# A nanobody interface on a cyclophilin-like domain

A lone tryptophan sits in a loop at this site on the cyclophilin-like domain-containing protein, near strands bearing aromatic and acidic side chains. However plausible they seem, the structures and binding effects described here were computed, not measured.

Target sequence: MRIRLTIDGHKADGTLNDSPAGRDLAGLLPLTLALEDFHGTERIGYPPRKLTTDGAPQPSAAKARDLAYYAPWGNLAVFYQDGPAPSADLLILGHLDAPVEQLARAERITVEPAS

Starting nanobody: EVQLVESGGGLVQPGGSLRLSCAASGFTISSNWMSWVRQAPGKGLEWIGVILKLGRTIYNPSLKSLVTISRDNSKNTLYLQMNSLRAEDTATYYCARVSNSGRQRFDLQYDIWGQGTTVTVSS

In silico complex, binder last:
């Protein structure tokens, strides 16, 4: 599914994958999140509810410009550097076509369907 | 000088409630991640929860129904509300500042600790 982002007022494109959690997030769009830094590799924000973890695909490593969901805390994560090794707790939801430098400083992100 | 000072500990009956305070000086609580941690006699440290810069709270799942973390930014003070206290909640309670490099997914690291305040829940 293609998505449109507004990152601190600047437009960018992205995609959500066909995972159950990716589709669950798609049902919450449009979504605006305030972000804060976590671990120097990602920005985190909170959707209005937890996403499903049912039917999650095999875990994969988070990469720069991935959109992910950390199930134990219930946060979305926008990676601007390569993240941790694969974990069942960290679900990759999609990919963002924005420069990593823009993602690293992002204070606010709006995500919407690209139609 | 950077300092955290806990207060509000004491003796409480089982089933009772208590609110602990943590006054910060030399830095701004709302610009940091702040945790409560406890240590029962003869035990290791047990994480209670953390409040993030934007006000989100994350709790130890074993304690989530018993505790609430809050802050008053105008007083630069962190709070821990505890309800339905049990004898096993007897511990020294610490507030701590999460270091910038210590924001780990599974193991927060702290650069500033308070001296602790002791809570005794008598049977």
């Amino acid at each position: 599914m293609r998505i449109r982002l507004t990152i601190d007022g600047h437009k960018a494109d992205g995609t959500l994958n066909d995972s159950p959690a990716g589709r669950d997030l798609a049902g919450l769009l449009p979504l605006t999140l305030a972000l804060e830094d976590f671990h120097g590799t990602e920005r985190i924000g909170y959707p209005p509810r937890k996403l499903t973890t049912d039917g999650a695909p095999q875990p994969s490593a988070a990469k720069a410009r991935d959109l992910a969901y950390y199930a134990p805390w219930g946060n979305l994560a926008v990676f601007y550097q390569d993240g941790p090794a694969p974990s069942a707790d960290l679900l990759i939801l999609g990919h963002l076509d924005a420069p990593v430098e823009q993602l690293a400083r992002a204070e606010r992100i709006t995500v919407e369907p690209a139609s | 000088e950077v300092q955290l000072v806990e207060s509000g500990g004491g003796l409480v009956q089982p089933g009772g409630s208590l609110r602990l305070s943590c006054a910060a000086s030399g830095f701004t609580i709302s610009s940091n991640w702040m945790s409560w941690v406890r240590q029962a006699p003869g035990k290791g440290l047990e994480w209670i929860g953390v409040i993030l810069k934007l006000g989100r709270t994350i709790y130890n799942p074993s304690l989530k129904s018993l505790v609430t973390i809050s802050r008053d930014n105008s007083k630069n003070t962190l709070y821990l509300q505890m309800n339905s206290l049990r004898a096993e909640d007897t511990a020294t309670y610490y507030c701590a500042r999460v270091s910038n490099s210590g924001r780990q997914r599974f193991d927060l690291q702290y650069d500033i600790w308070g001296q602790g305040t002791t809570v005794t829940v008598s049977s």

Numbering runs sequentially along each chain and follows no antibody scheme. Each mutant was made from, and compared with, the best design up to that point, called the reference.

## CDR3 and the target's His39 loop

The first mutant had glutamate in place of Gln104, tyrosine in place of Arg105, glutamine in place of Asp107 and glutamate in place of Gln109, and predicted affinity increased. Arg105 had lain against the target's Phe38, Tyr70 and Pro84, forming a salt bridge with Glu42. The tyrosine met His39, Glu42 and Pro84, hydrogen-bonding to Glu42 and, through its backbone, to His39. Position 104 lost its bond to His39, while 107 and 109 never made steady contact. No single substitution could be credited, and all four were carried forward.

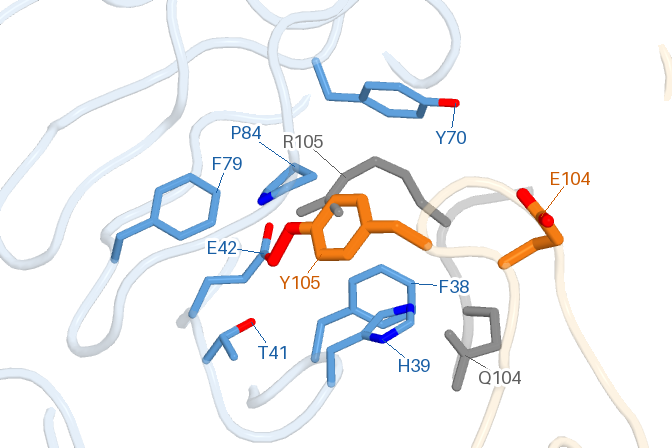
Tyrosine in place of Arg105 and glutamate in place of Gln104, old side chains gray and new orange, with target residues including His39, Glu42 and Pro84 in blue. These views use one predicted model apiece and draw its polar contacts as dashes; some don't hold up in repeat predictions, and the text doesn't count them.

Aspartate in place of Ser99 gave a better predicted binder, which became the reference. Neither residue steadily touched the target, but the binder's Asn100 gained a hydrogen bond to the target's Asp37 backbone, and Tyr105 reached the target's Thr41 and Gly83. Some CDR1 and CDR2 packing lapsed. The aspartate may have acted indirectly, by shaping CDR3.

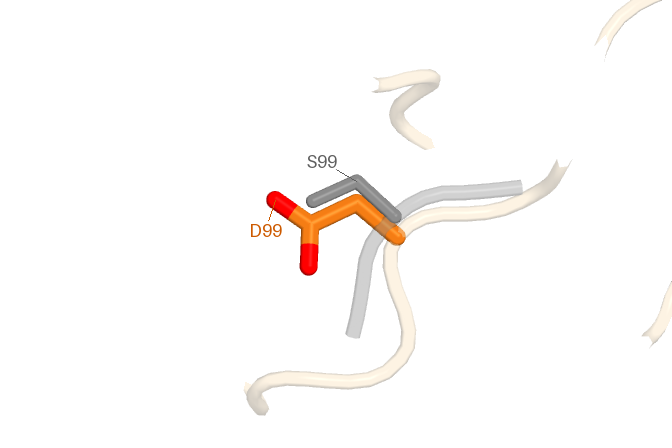
Aspartate in place of Ser99, with no target residue close enough to draw.

## The loops facing the target's Tyr46 and Phe38

Asparagine in place of Arg56, in CDR2, left predicted affinity about the same and was not kept. Both side chains rested on the target's Tyr46, suggesting that this contact needed no positive charge.

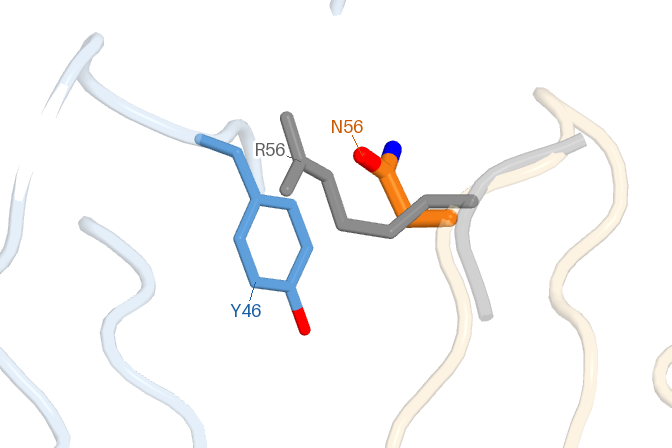
Asparagine in place of Arg56, beside the target's Tyr46.

With glutamate in place of Leu54, serine in place of both Arg56 and Asn100, and tyrosine in place of Phe106, predicted affinity decreased sharply. No reliable complex was modelled, so the new contacts were unknown. Leu54 had covered the target's Ala34 and Glu36, where another carboxylate might be repelled, but that substitution was not isolated.

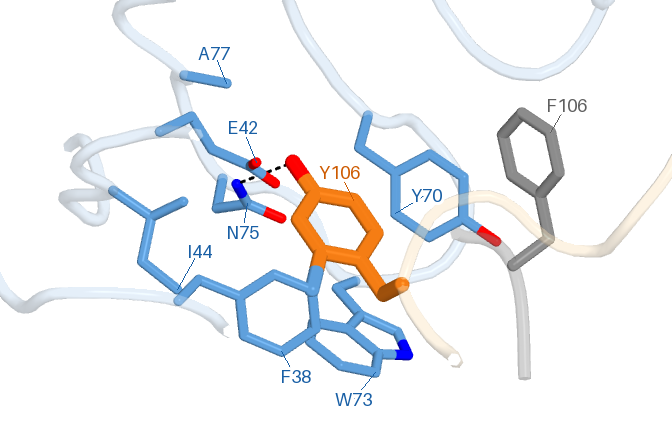
Tyrosine in place of Phe106, with target residues including Phe38, Tyr70 and Trp73.

Tryptophan in place of Asn100, in CDR3, made a poorer predicted binder. The ring lay against the target's Phe38 and His39, but the bond to Asp37 disappeared and the binder's Leu108 lost touch with Phe38. The bulky indole may have crowded its neighbours.

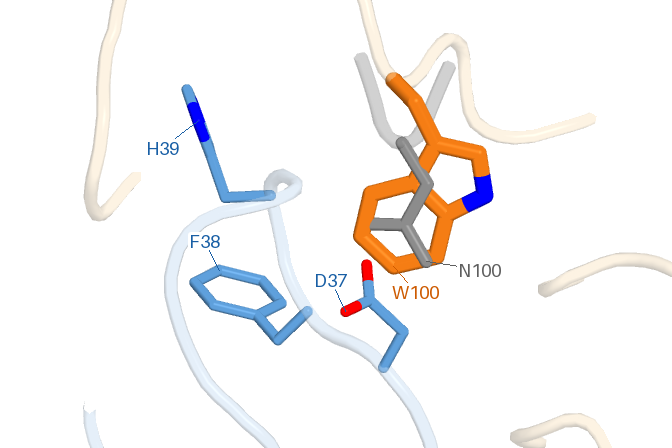
Tryptophan in place of Asn100, near the target's Asp37, Phe38 and His39.

## The surface around the target's Glu36 and Trp73

Valine in place of Trp33, in CDR1, greatly decreased predicted affinity. The tryptophan had hydrogen-bonded to the target's Glu36 and spanned Phe38, Ile44 and Trp73. Valine only grazed Glu36 and Phe38, and was probably too small to cover this hydrophobic patch.

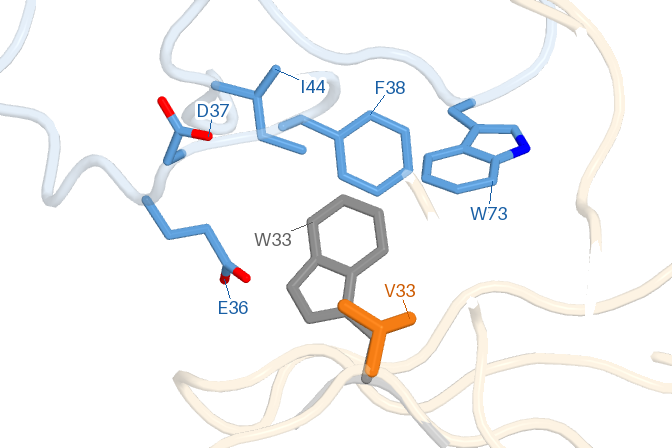
Valine in place of Trp33, with the target's Glu36, Phe38, Ile44 and Trp73.

The mutant with glycine in place of Leu52, in CDR2, was a far poorer predicted binder. Leucine's contact with the target's Tyr46 vanished, as did the backbone hydrogen bond from the binder's Leu54 to the target's Glu36. Glycine both removes a side chain and frees the backbone, so it may have loosened the loop.

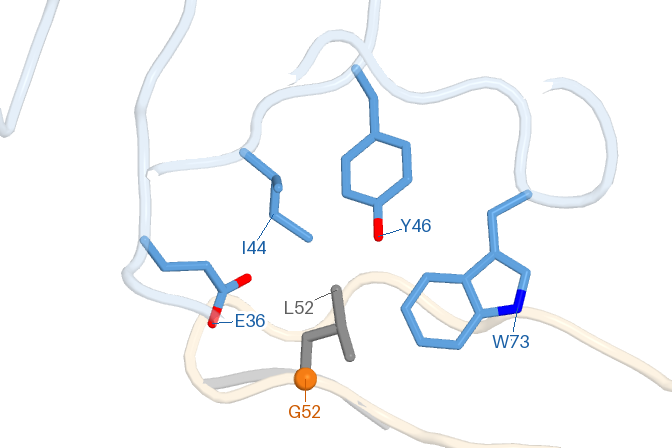
Glycine in place of Leu52, near the target's Glu36, Ile44, Tyr46 and Trp73.

Combining leucine in place of Val50, threonine in place of Asn100, aspartate in place of Ser101 and lysine in place of Leu108 decreased predicted affinity steeply. The mutant could not be placed with confidence. Val50 and Leu108 had both touched the target's Trp73, and Leu108 also met Phe38. Burying lysine against those rings could be costly, though any of the four substitutions might have contributed.

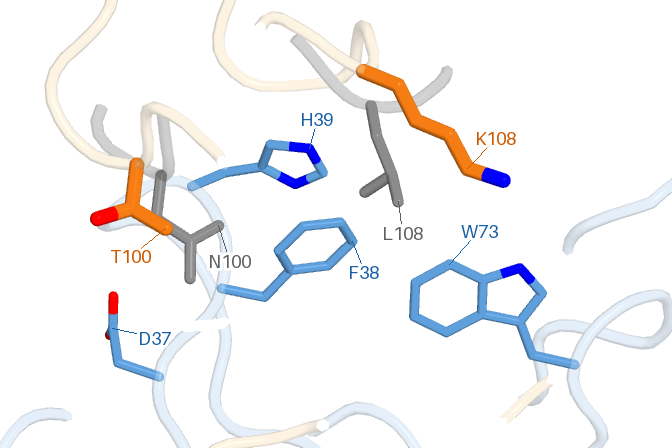
Threonine in place of Asn100 and lysine in place of Leu108, laid onto the reference's pose, near the target's Asp37, Phe38, His39 and Trp73.

Arginine in place of Leu52 produced a much poorer predicted binder, with no trustworthy complex to inspect. Taken with the glycine result, this suggested that the position near the target's Tyr46 suited a medium-sized nonpolar side chain.

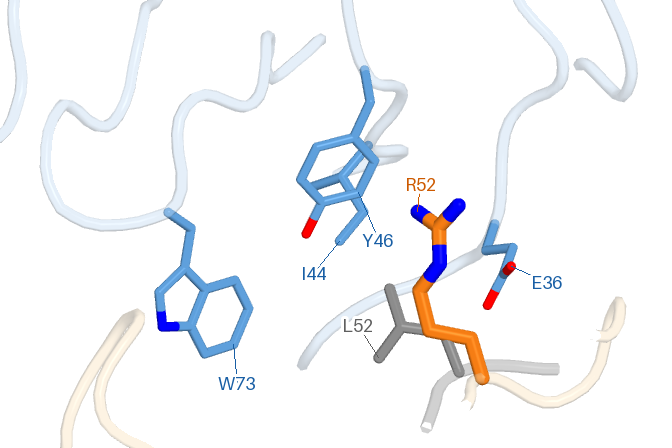
Arginine in place of Leu52, with the target's Glu36, Ile44, Tyr46 and Trp73.

## The middle of CDR3 and the base of CDR2

With serine in place of Gly102, predicted affinity increased, and this mutant became the reference. Like glycine, serine only brushed the target's His39. However, the binder's adjacent Arg103 now settled against the target's His39 and Thr41 and hydrogen-bonded to the His39 backbone. A less flexible residue may have steadied the loop in that position.

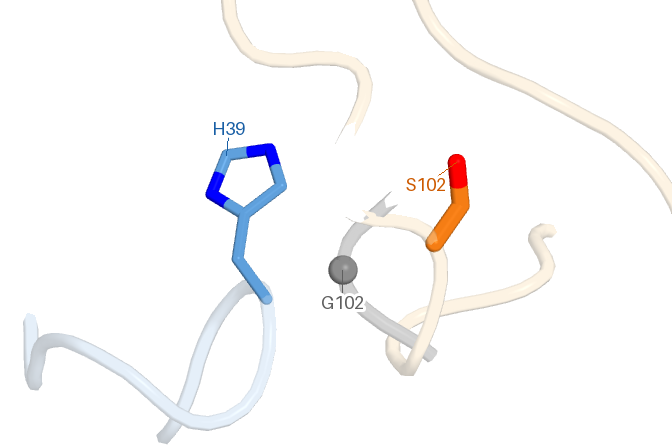
Serine in place of Gly102, beside the target's His39.

A mutant carrying arginine in place of Leu52, threonine in place of Ser102, and tryptophan in place of both Ile58 and Tyr105 was a far poorer predicted binder. Its placement was uncertain, leaving unknown the fate of Ile58's contact with the target's Trp73 and Tyr105's bond to the target's Thr41. The arginine had been damaging alone and could have sufficed here.

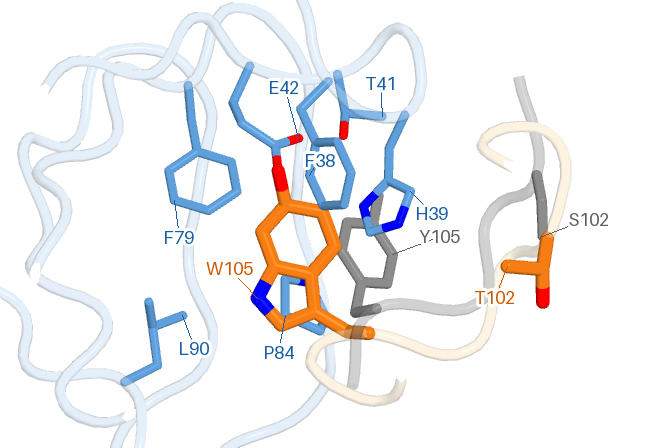
Tryptophan in place of Tyr105 and threonine in place of Ser102, near the target's His39, Thr41 and Pro84.

Phenylalanine in place of Val50 brought a large decrease in predicted affinity. Both residues touched the target's Trp73, but CDR3 contacts shifted: Arg103 lost its packing against the target's His39 and Thr41, and Glu104 its backbone bond to His39. Despite some gains elsewhere, the larger ring may have disturbed how the nanobody sat.

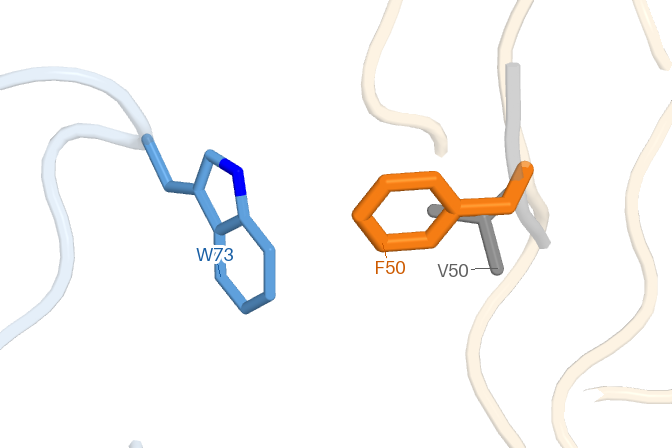
Phenylalanine in place of Val50, beside the target's Trp73.

Leucine in place of Asn100 made little difference to predicted affinity, so the reference stood. Leucine traded the bond to the target's Asp37 for contact with Phe38, keeping the backbone-to-backbone bond with His39. Nonpolar contact apparently compensated when the side chain was smaller than tryptophan.

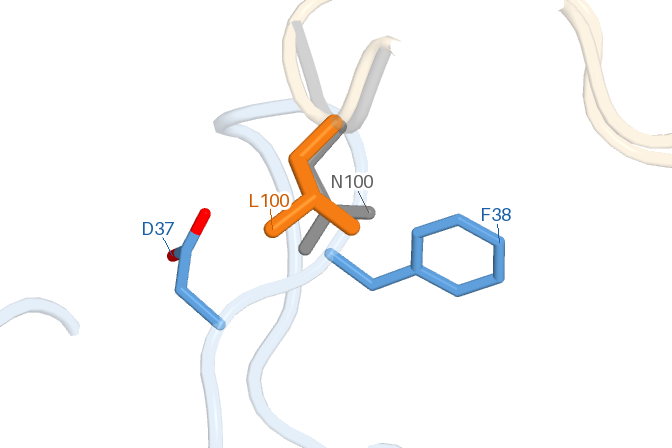
Leucine in place of Asn100, near the target's Asp37 and Phe38.

## The aromatic pair at the target's Pro84

Phenylalanine in place of Trp33, asparagine in place of Arg56, serine in place of Glu104 and tyrosine in place of Phe106 together gave a comparable predicted binder, which was not adopted. Phe33 touched the target's Glu36 and Phe38 but lacked tryptophan's hydrogen bond and reach. Positions 56 and 104 kept their contacts. Tyr106 still met the target's Tyr70, Pro84 and Ser87, and added a hydrogen bond to the Ala85 backbone. Gains and losses may have cancelled.

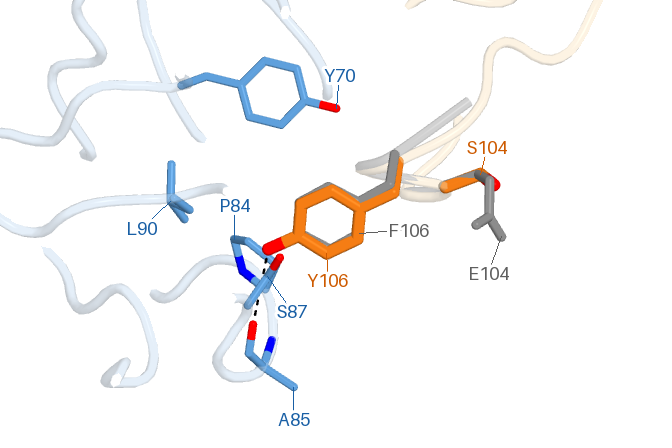
Tyrosine in place of Phe106 and serine in place of Glu104, with the target's Tyr70, Pro84, Ala85 and Ser87.

With leucine in place of Lys53, glutamate in place of Leu54, serine in place of Arg56 and proline in place of Tyr105, predicted affinity decreased greatly. No dependable complex emerged. The backbones of Lys53 and Leu54 had bonded to the target's Glu36, so CDR2 and CDR3 may both have been disturbed.

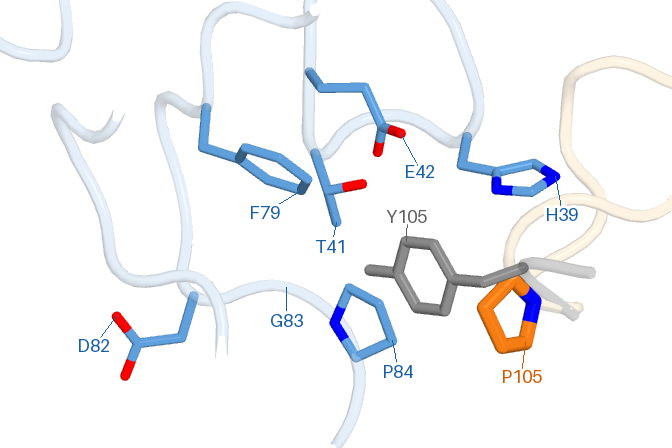
Proline in place of Tyr105 in the combined mutant, near the target's His39, Thr41 and Pro84.

Proline in place of Tyr105, on its own, also made a much poorer predicted binder. Tyrosine had contacted the target's His39, Thr41, Gly83 and Pro84, whereas proline retained only Pro84. The binder's Asn100 and Arg103 also lost their bonds to the His39 backbone. Losing the phenol ring and constraining the loop probably both mattered.

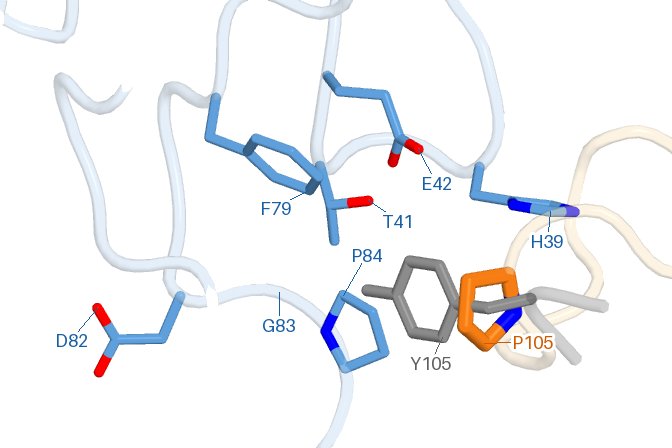
Proline alone in place of Tyr105, with the target's His39, Thr41, Gly83 and Pro84.

Leucine in place of Ile58, isoleucine in place of Arg103, and arginine in place of both Tyr105 and Phe106 sharply decreased predicted affinity. The binding geometry was unresolved. Both rings that had met the target's Pro84 were gone, as was the side chain at 103 that had bonded to the target's His39, but these effects could not be separated.

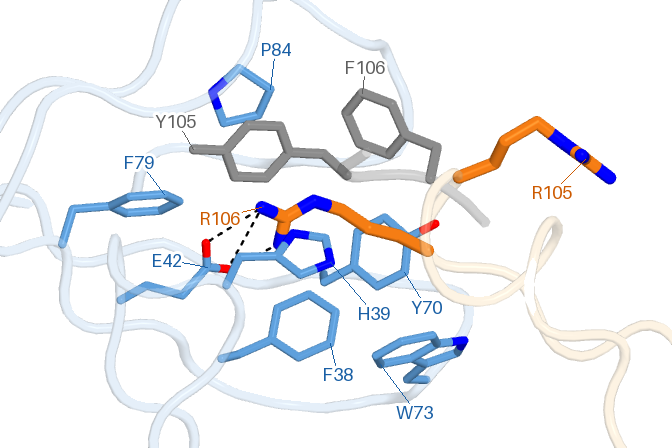
Arginine in place of both Tyr105 and Phe106, near the target's Phe38, Glu42, Tyr70 and Pro84.

## The whole interface

The best design was the mutant that introduced Ser102, which also carried Asp99, Glu104, Tyr105, Gln107 and Glu109. It was a far better predicted binder than the start, with a confidently modelled interface.

Final nanobody: EVQLVESGGGLVQPGGSLRLSCAASGFTISSNWMSWVRQAPGKGLEWIGVILKLGRTIYNPSLKSLVTISRDNSKNTLYLQMNSLRAEDTATYYCARVDNSSREYFQLEYDIWGQGTTVTVSS

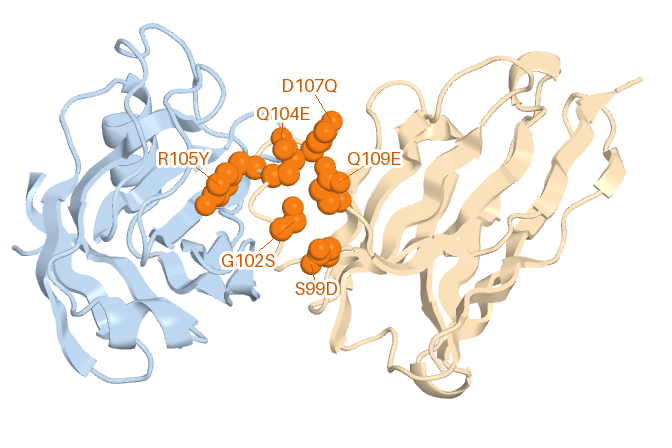
The final complex, target pale blue and binder pale orange, with side chains that differ from the start as orange spheres.

The predictions favored an aromatic residue at binder position 33, over the target's Glu36 and Phe38, supported by a compact valine at 50 and leucine at 52. Nonpolar Leu54, Ile58 and Leu108 completed this face, though none was varied alone, and the CDR2 backbone held the target's Glu36. In CDR3 they favored tyrosine at 105, between the target's His39 and Pro84, alongside an aromatic ring at 106, with Asp99 and Ser102 apparently shaping the loop. Position 56 accepted asparagine, and 100 accepted leucine. The predictions argued against a small side chain at 33, bulky rings at 50 or 100, glycine or arginine at 52, and proline at 105.